Target, a putative quinol monooxygenase from Stappia (possibly a single domain of the protein): MTARPVPAPSPIPVEAPLPYTLVNIFTPTGGTADRLLDVQMQEMARMNEAAAEAGWLGNEVYWASDSSCLVVITRFTDAMAAANWRATPDFAAHLERIAPLIARVDSIPVELIASHSAQRG

Starting binder, a nanobody (VHH) of 119 residues: EVQLVESGGGLVQPGGSLRLSCAASGFLFILYAMSWVRQAPGKGLEWVSYIANFEGPTNYADSVKGRFTISRDNSKNTLYLQMNSLRAEDTASYYCARVAPKTKALDVWGQGTLVTVSS

Co-folded model of the target and the binder:
């Protein structure tokens, strides 16, 4: 006698907050693009533990294909965590190191509207 | 060069409203917290309001809470102070100031704009 599979229980939705997501676009000062990337990498290593404790969930760092800007998609547990982190001494030191390398900053809070995944066999 | 230039002051009757503007140049405005500070004639400096960098939180002195609103437009590099329900004791020179990220000191100041609240 073969046992029938027990149906998986329906997941009870847990109202977990979605991450607070920022798309940050850094336009380097002329001639500083490589140095901006190097400093960004060094700063992530320096700040990682403190940022994580403040609610930073990680980032993805992209160089625009035309080399015009660095795009950093960063996530926090919520908007207050982002605001609190940006008020810390570690973040202030970060600003002092990167600001001379940057001509422009655009910071765009975004909301997840939809998520689509390809289905492949 | 770093500059802050205030505008929008003037003579207004009690109960009236004014909006002050502060045009910022020479630095990456979005990265800095900003404050408004005022000085009444013959008095010391009084902190009025604060707005964090980016689109961060605001805070107000008790004397203006509920009547004044600080805001920023990062695309225009401009700081604002909306002042409603003005009183005679609000008469002062109003300064916008940049908050140094490490020390929290006010490291760059504008020249100020005069607000006179009088009948």
């Amino acid at each position: 006698m073969t046992a029938r599979p027990v149906p998986a229980p329906s997941p009870i939705p847990v109202e977990a907050p979605l991450p607070y997501t920022l798309v940050n676009i850094f336009t380097p000062t002329g001639g500083t693009a490589d140095r901006l990337l190097d400093v960004q990498m060094q700063e992530m290593a320096r700040m990682n533990e403190a940022a994580a404790e403040a609610g930073w969930l990680g980032n993805e760092v992209y160089w625009a294909s035309d080399s015009s800007c660095l795009v950093v998609i960063t996530r926090f547990t919520d908007a207050m965590a982002a605001a609190n982190w940006r008020a810390t001494p570690d973040f202030a030191a970060h600003l002092e190191r990167i600001a001379p390398l940057i001509a422009r900053v655009d910071s765009i809070p975004v909301e997840l509207i939809a998520s689509h995944s390809a289905q492949r066999g | 060069e770093v500059q802050l230039v205030e505008s929008g002051g003037g003579l207004v009757q009690p109960g009236g409203s004014l909006r002050l503007s502060c045009a910022a140049s020479g630095f990456l405005f979005i990265l800095y917290a900003m404050s408004w500070v005022r000085q009444a004639p013959g008095k010391g400096l009084e902190w009025v309001s604060y707005i964090a960098n980016f689109e961060g939180p605001t805070n107000y002195a008790d004397s203006v809470k509920g009547r004044f609103t600080i805001s920023r437009d990062n695309s225009k590099n401009t700081l604002y102070l909306q002042m409603n329900s003005l009183r005679a004791e609000d008469t002062a020179s109003y300064y916008c100031a940049r908050v140094a990220p490490k020390t929290k000191a006010l490291d760059v100041w504008g020249q100020g704009t005069l607000v006179t609240v009088s009948s």

The site on the target combines helical residues (M80, A83, R86, F91, A92, L95, E96 and A99), strand residues (L22, N24, A103, R104, V105, S107 and P109) and the loop residue I102. Much of it is nonpolar, with a few charged and polar side chains interspersed. Residues are numbered sequentially along each chain, not by an antibody numbering scheme.

All structures and outcomes are computed rather than measured, with changes in binding inferred from how a structure prediction model rates each variant's interface. Each variant is made from, and compared with, the best design so far, called the parent. Replacements always refer to the binder. The first parent is the starting nanobody, which the model cannot place on the target with confidence.

## Variant 1: K102T

K102T, in CDR3, ranks about the same as the starting design. It exchanges a long, positively charged side chain for a short, neutral one. The binder's position is uncertain both before and after, so there are no dependable contacts to compare. The replacement is not retained.

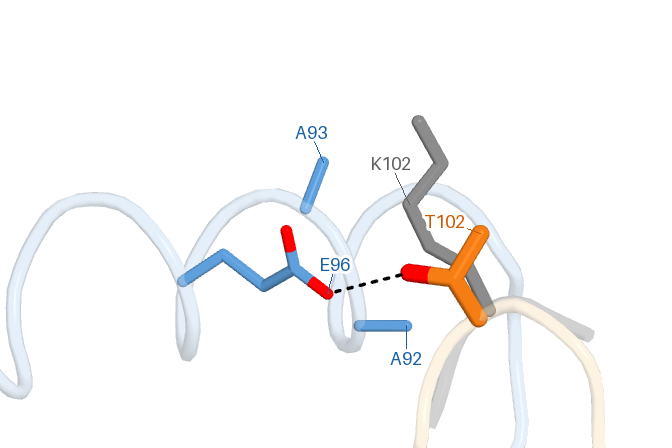
Close-up of K102T near target A92, A93 and E96, with the old side chain in gray, the new one in orange and target residues in blue. Throughout, dashed lines are the polar contacts of just the one model drawn; some don't hold up in repeat predictions, and the text doesn't count them.

## Variant 2: P101W

The predicted effect of P101W, also in CDR3, is positive. With proline the binder has no well-defined placement, whereas the new tryptophan lies against target A92, L95, E96 and A99. These residues line one side of a helix, where the small alanines leave room for a broad ring and the leucine offers a hydrophobic partner. The indole probably gives the loop an anchor, although removing proline's backbone constraint may also contribute. P101W is carried forward.

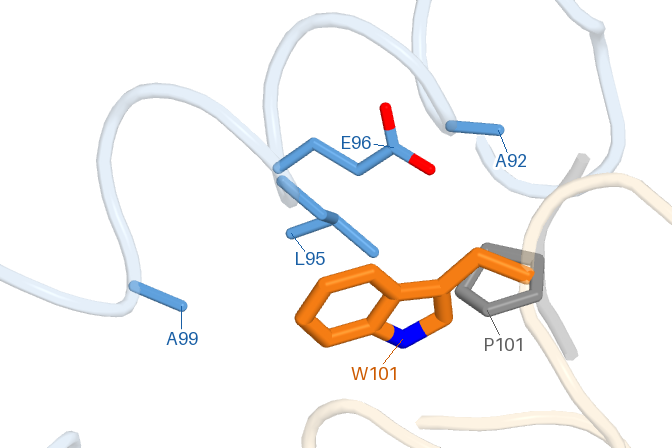
P101W shown with target A92, L95, E96 and A99.

## Variant 3: L28W

L28W, in CDR1, ranks far worse than the parent. The binder's leucine contacts target A99 and I102, where the helix gives way to a loop, and with tryptophan the complex is no longer confidently modelled. A likely reason is that this nonpolar spot accommodates a medium aliphatic side chain but not a rigid double ring. L28 stays.

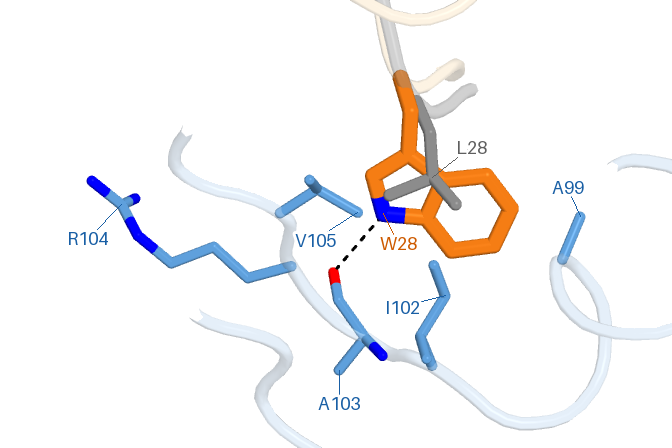
L28W beside target A99, I102, A103, R104 and V105.

## Variant 4: W101H

W101H is computed to be unfavorable. The parent's tryptophan covers target A92, L95, E96 and A99, but histidine at this CDR3 position leaves the binder without a reliable placement. Imidazole is aromatic, yet smaller and more polar than indole, which suggests that the helix needs more nonpolar surface than it can supply. The parent is unchanged.

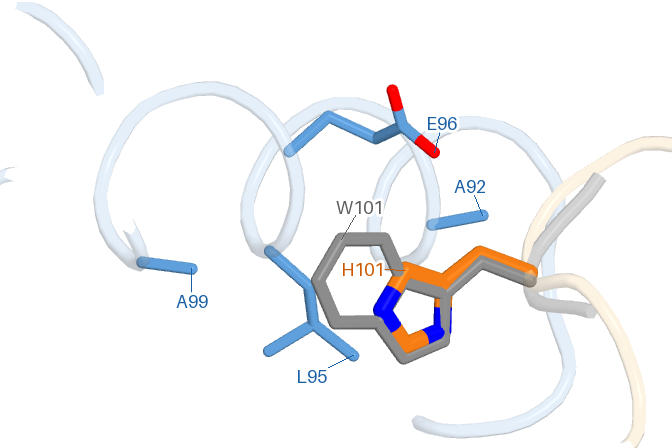
W101H with target A92, L95, E96 and A99.

## Variant 5: P57K

The calculation strongly disfavors P57K in CDR2. The binder's proline rests against target A83, and the lysine variant has no dependable bound arrangement. Lysine brings a flexible, charged chain to a small nonpolar contact and also removes the ring that restrains the backbone. Either change could account for the loss. P57 is kept.

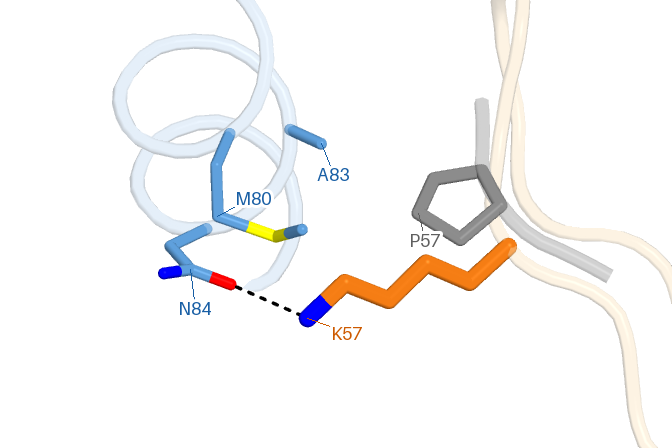
P57K next to target M80, A83 and N84.

## Variant 6: N53M/T103S

Together, N53M in CDR2 and T103S in CDR3 rank far better than the parent. The binder's asparagine only grazes target R86, F91 and L95, while methionine settles against these same residues. Its flexible, nonpolar chain suits a patch formed by an aromatic ring, a leucine and the aliphatic stem of an arginine. Binder F54 loses its contact with target F91 in the process.

Neither threonine nor serine at binder position 103 touches the target consistently. The contacts therefore point toward methionine, but the replacements are not tested separately and an effect of serine on the loop cannot be excluded. Both join P101W in the new parent.

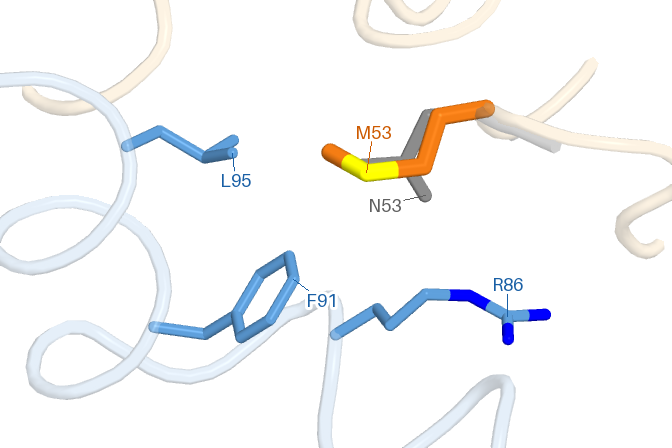
N53M with target R86, F91 and L95.

## Variant 7: L28I/L31V

The CDR1 pair L28I/L31V has a large negative predicted effect. Isoleucine at binder position 28 keeps the contact with target I102 and adds one with V105. At position 31, leucine spans target L95 and V105, linking helix and strand, whereas the shorter valine reaches only L95. Loss of that link is a plausible cause, though this variant alone cannot separate the two replacements. Neither is adopted.

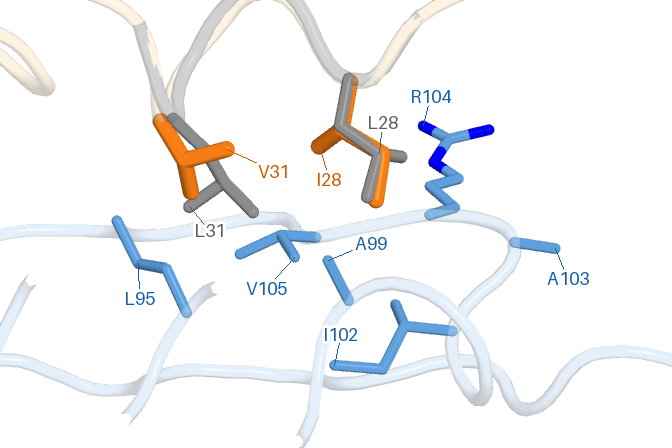
L28I/L31V among target L95, A99, I102, A103, R104 and V105.

## Variant 8: F54G/K104R

Combining F54G in CDR2 with K104R in CDR3 is computed to be highly unfavorable. In the parent, binder F54 sits against target R86 and S107, and binder K104 only brushes target A87. The variant cannot be positioned with confidence. Glycine removes an entire ring from the interface and loosens the backbone, while arginine preserves the charge at a marginal contact. F54G is thus the more likely cause, but it is not isolated. The parent stands.

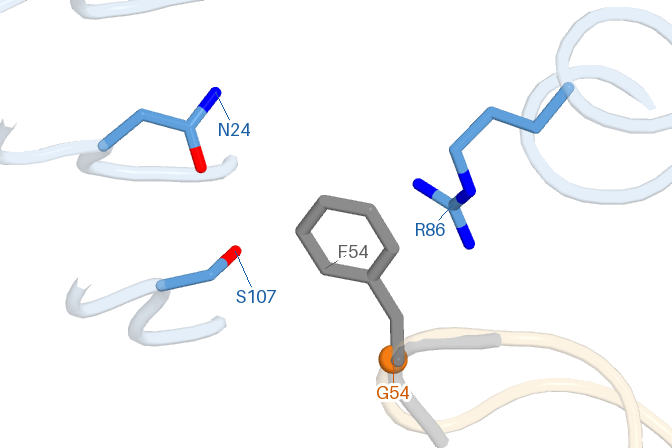
F54G with target N24, R86 and S107.

## Variant 9: L28I

On its own, L28I leaves the ranking essentially unchanged. As in variant 7, the isoleucine contacts target V105 in addition to the I102 that leucine already meets, but the extra contact brings no clear predicted benefit. This CDR1 position appears to accept either isomer. The result also implicates L31V, alone or in combination, in the large loss of variant 7. The parent keeps L28.

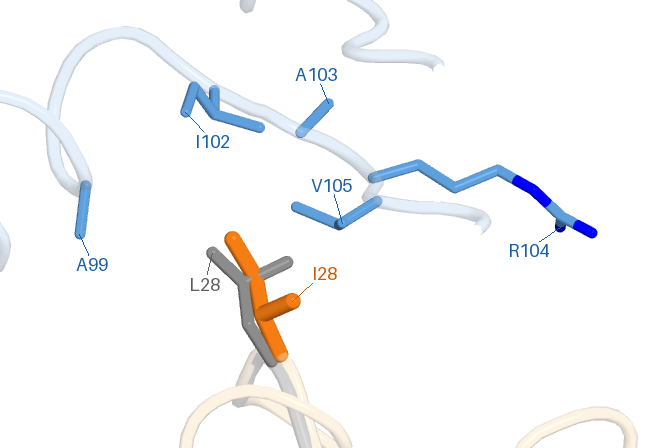
L28I alongside target A99, I102, A103, R104 and V105.

## Variant 10: I30V/W101E

I30V/W101E, which alters CDR1 and CDR3, ranks worse. Valine at binder position 30 contacts target V105 just as isoleucine does. Glutamate at position 101 retains L95 but gives up the tryptophan's contacts with target A92, E96 and A99. Elsewhere, binder L28 gains a contact with target V105, and binder K102 loses one with target A93.

Glutamate covers less of the helix and places a negative charge near target E96, so it offers the readier explanation. A cost from the smaller valine remains possible. Both replacements are dropped.

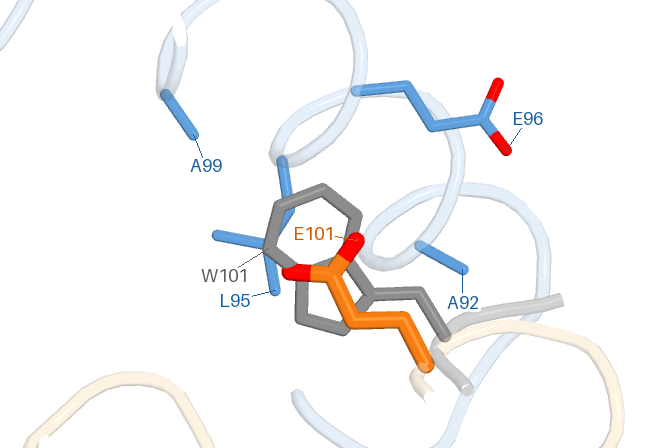
W101E with target A92, L95, E96 and A99.

## Variant 11: L31M/M53W

L31M in CDR1 with M53W in CDR2 is heavily disfavored by the calculation. In the parent, binder L31 contacts target L95 and V105, and binder M53 contacts target R86, F91 and L95. After the replacements, the model finds no convincing placement. Since both positions meet L95, a bulky tryptophan could crowd this shared region, and the unbranched methionine may fit less snugly than leucine. Their contributions cannot be separated, and neither is retained.

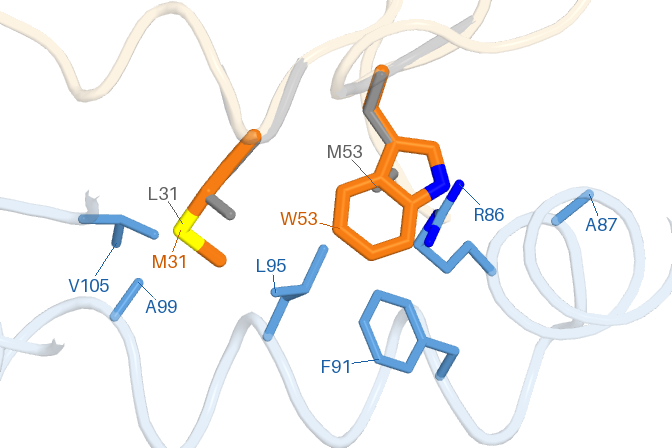
L31M/M53W overlaid on the parent's pose, with target R86, A87, F91, L95, A99 and V105.

## Variant 12: W101F

For W101F, the predicted effect is negative. Phenylalanine preserves the CDR3 contacts with target L95, E96 and A99 but no longer reaches A92, while binder L28 picks up target V105. Together with the histidine result, this suggests that an aromatic ring is not sufficient and that the larger indole covers the helix more effectively. W101 remains in the parent.

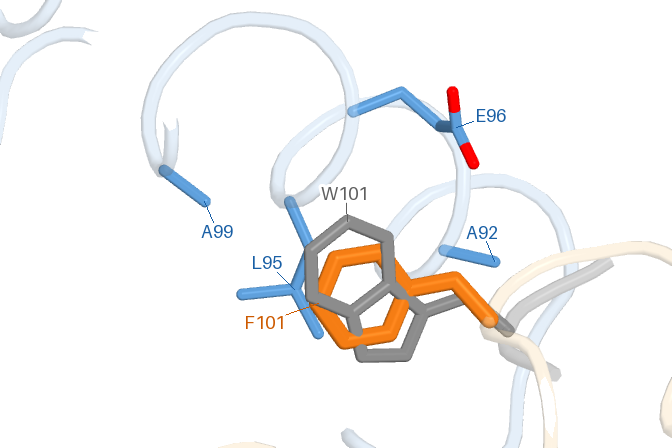
W101F against target A92, L95, E96 and A99.

## Variant 13: I30L/L31I

Exchanging the isomers at two CDR1 positions, I30L/L31I, is computed to be unfavorable. Leucine at binder position 30 extends the contact along the target strand from V105 to D106 and S107, and binder L28 also gains V105. Isoleucine at position 31, however, keeps target L95 and loses V105, as valine does in variant 7.

Both of those side chains branch at the beta carbon, which may prevent them from bridging helix and strand as leucine does. I30L could also carry a cost despite its wider reach. The parent is kept.

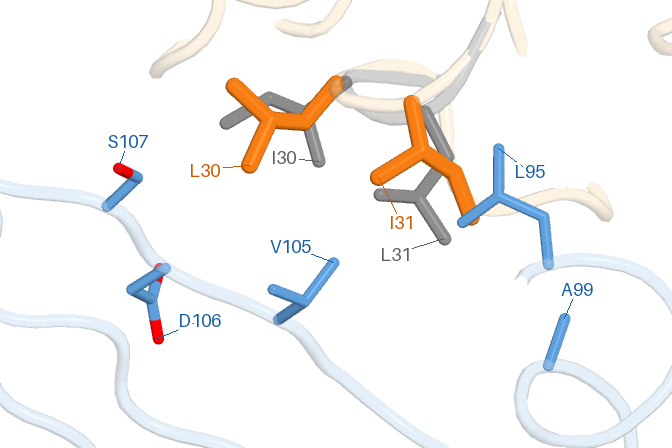
I30L/L31I with target L95, A99, V105, D106 and S107.

## Variant 14: L28I/I30Q

L28I/I30Q in CDR1 ranks far below the parent. Binder position 28 still contacts target I102. Glutamine at position 30 stays against target V105 and adds a hydrogen bond to its backbone. Because L28I alone is neutral in this parent, the loss most likely comes from I30Q or from the combination. One hydrogen bond may not repay the cost of withdrawing an amide from water and giving up isoleucine's hydrophobic fit. Neither replacement is carried forward.

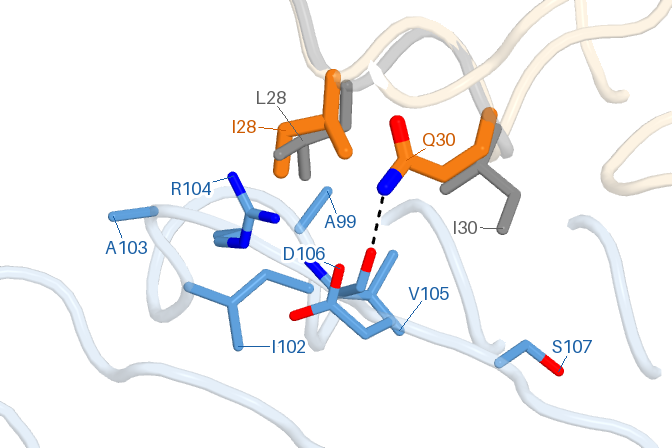
L28I/I30Q beside target A99, I102, A103, R104, V105, D106 and S107.

## Variant 15: F54L

F54L, in CDR2, is computed to be strongly unfavorable. Leucine meets target R86 and S107 just as phenylalanine does, so the contacts do not explain the result. One possibility is that a flat aromatic face lies against the arginine better than a branched aliphatic chain, which would also fit the loss seen with glycine in variant 8. The replacement is discarded.

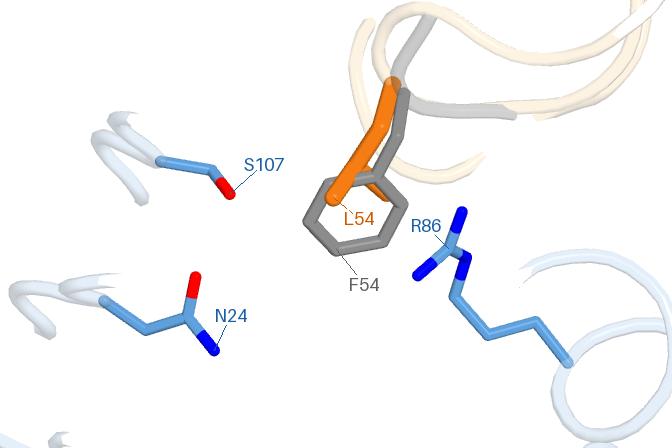
F54L with target N24, R86 and S107.

## Variant 16: F54W/K102G

The calculation favors F54W in CDR2 together with K102G in CDR3. Tryptophan keeps the phenylalanine's contacts with target R86 and S107, reaches F91, and forms a hydrogen bond with S107. Indole suits this mixed environment because it combines a broad aromatic face with an NH donor.

Glycine at binder position 102 gives up the lysine's contacts with target A93 and E96, including a salt bridge to E96, and only skims A92. That salt bridge is evidently not essential in this combination. The gain may come from the tryptophan, from greater freedom in CDR3, or from both. The two replacements enter the parent.

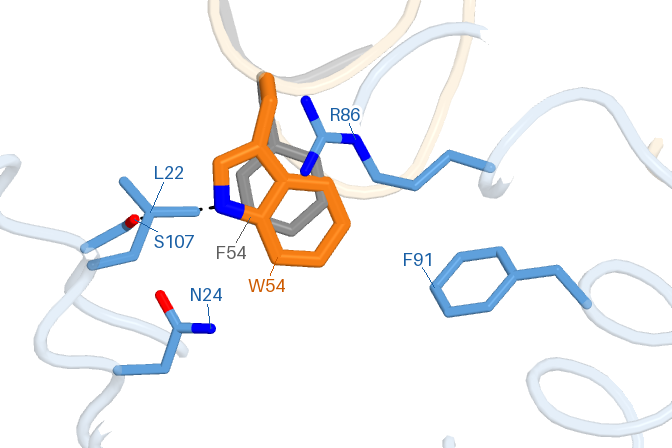
F54W with target L22, N24, R86, F91 and S107.

## Variant 17: M53N/W54F

M53N/W54F, which restores the starting residues at these CDR2 positions, ranks worse. Asparagine makes only glancing contact with target R86, F91 and L95, where methionine fits closely. Phenylalanine still meets target R86, F91 and S107 but lacks the hydrogen bond to S107. Binder L28 gains a contact with target A99. Since S103 and G102 are still present in the binder, the result supports a contribution from the M53 and W54 pair, without dividing it between them. The parent is retained.

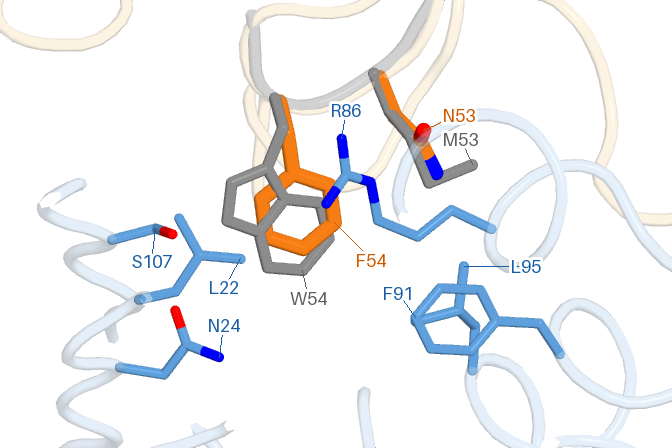
M53N/W54F with target L22, N24, R86, F91, L95 and S107.

## The best design and what the target favors

The best design is variant 16, which carries N53M/F54W/P101W/K102G/T103S relative to the start. It ranks far better than the starting nanobody, and its interface is predicted with confidence.

Final sequence: EVQLVESGGGLVQPGGSLRLSCAASGFLFILYAMSWVRQAPGKGLEWVSYIAMWEGPTNYADSVKGRFTISRDNSKNTLYLQMNSLRAEDTASYYCARVAWGSKALDVWGQGTLVTVSS

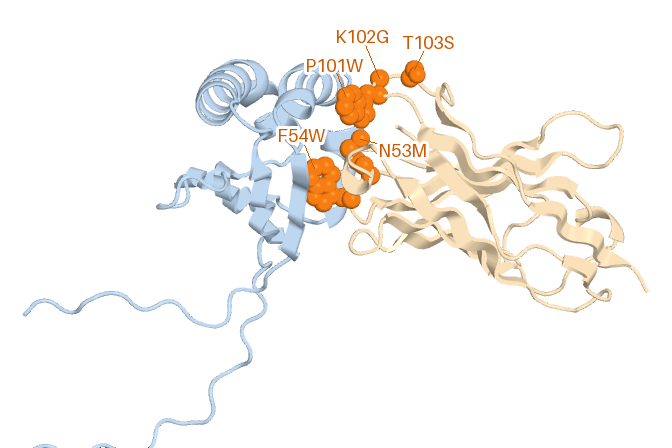
The whole final complex, with the target in pale blue, the binder in pale orange and the side chains that differ from the start as orange spheres.

The predictions favor a largely hydrophobic interface shared among all three CDRs, with target L95 contacted by each. In CDR3, they favor tryptophan at position 101, which in the final model lies on target L95, E96 and A99. In CDR2, they favor a flexible nonpolar M53 against target R86, F91 and L95, and a large aromatic at position 54, where tryptophan meets target R86 and F91 and hydrogen-bonds to S107. The compact P57 rests on target M80 and A83. In CDR1, they favor medium aliphatic side chains: L28 on target I102 and R104, with isoleucine a tolerated alternative, I30 on target V105, and L31 bridging target L95 and V105. Binder positions 102 and 103 can be small, though neither replacement is shown to help by itself.

The calculations argue against tryptophan at binder position 28, lysine at 57, leucine at 54 and smaller rings at 101. On the less direct evidence of paired replacements, they also disfavor glutamine at 30, beta-branched residues at 31, asparagine or tryptophan at 53, glycine at 54 and glutamate at 101. An added contact or hydrogen bond does not by itself improve predicted binding here, and the better-ranked designs are those whose side chains match the size and shape of the target's nonpolar patches.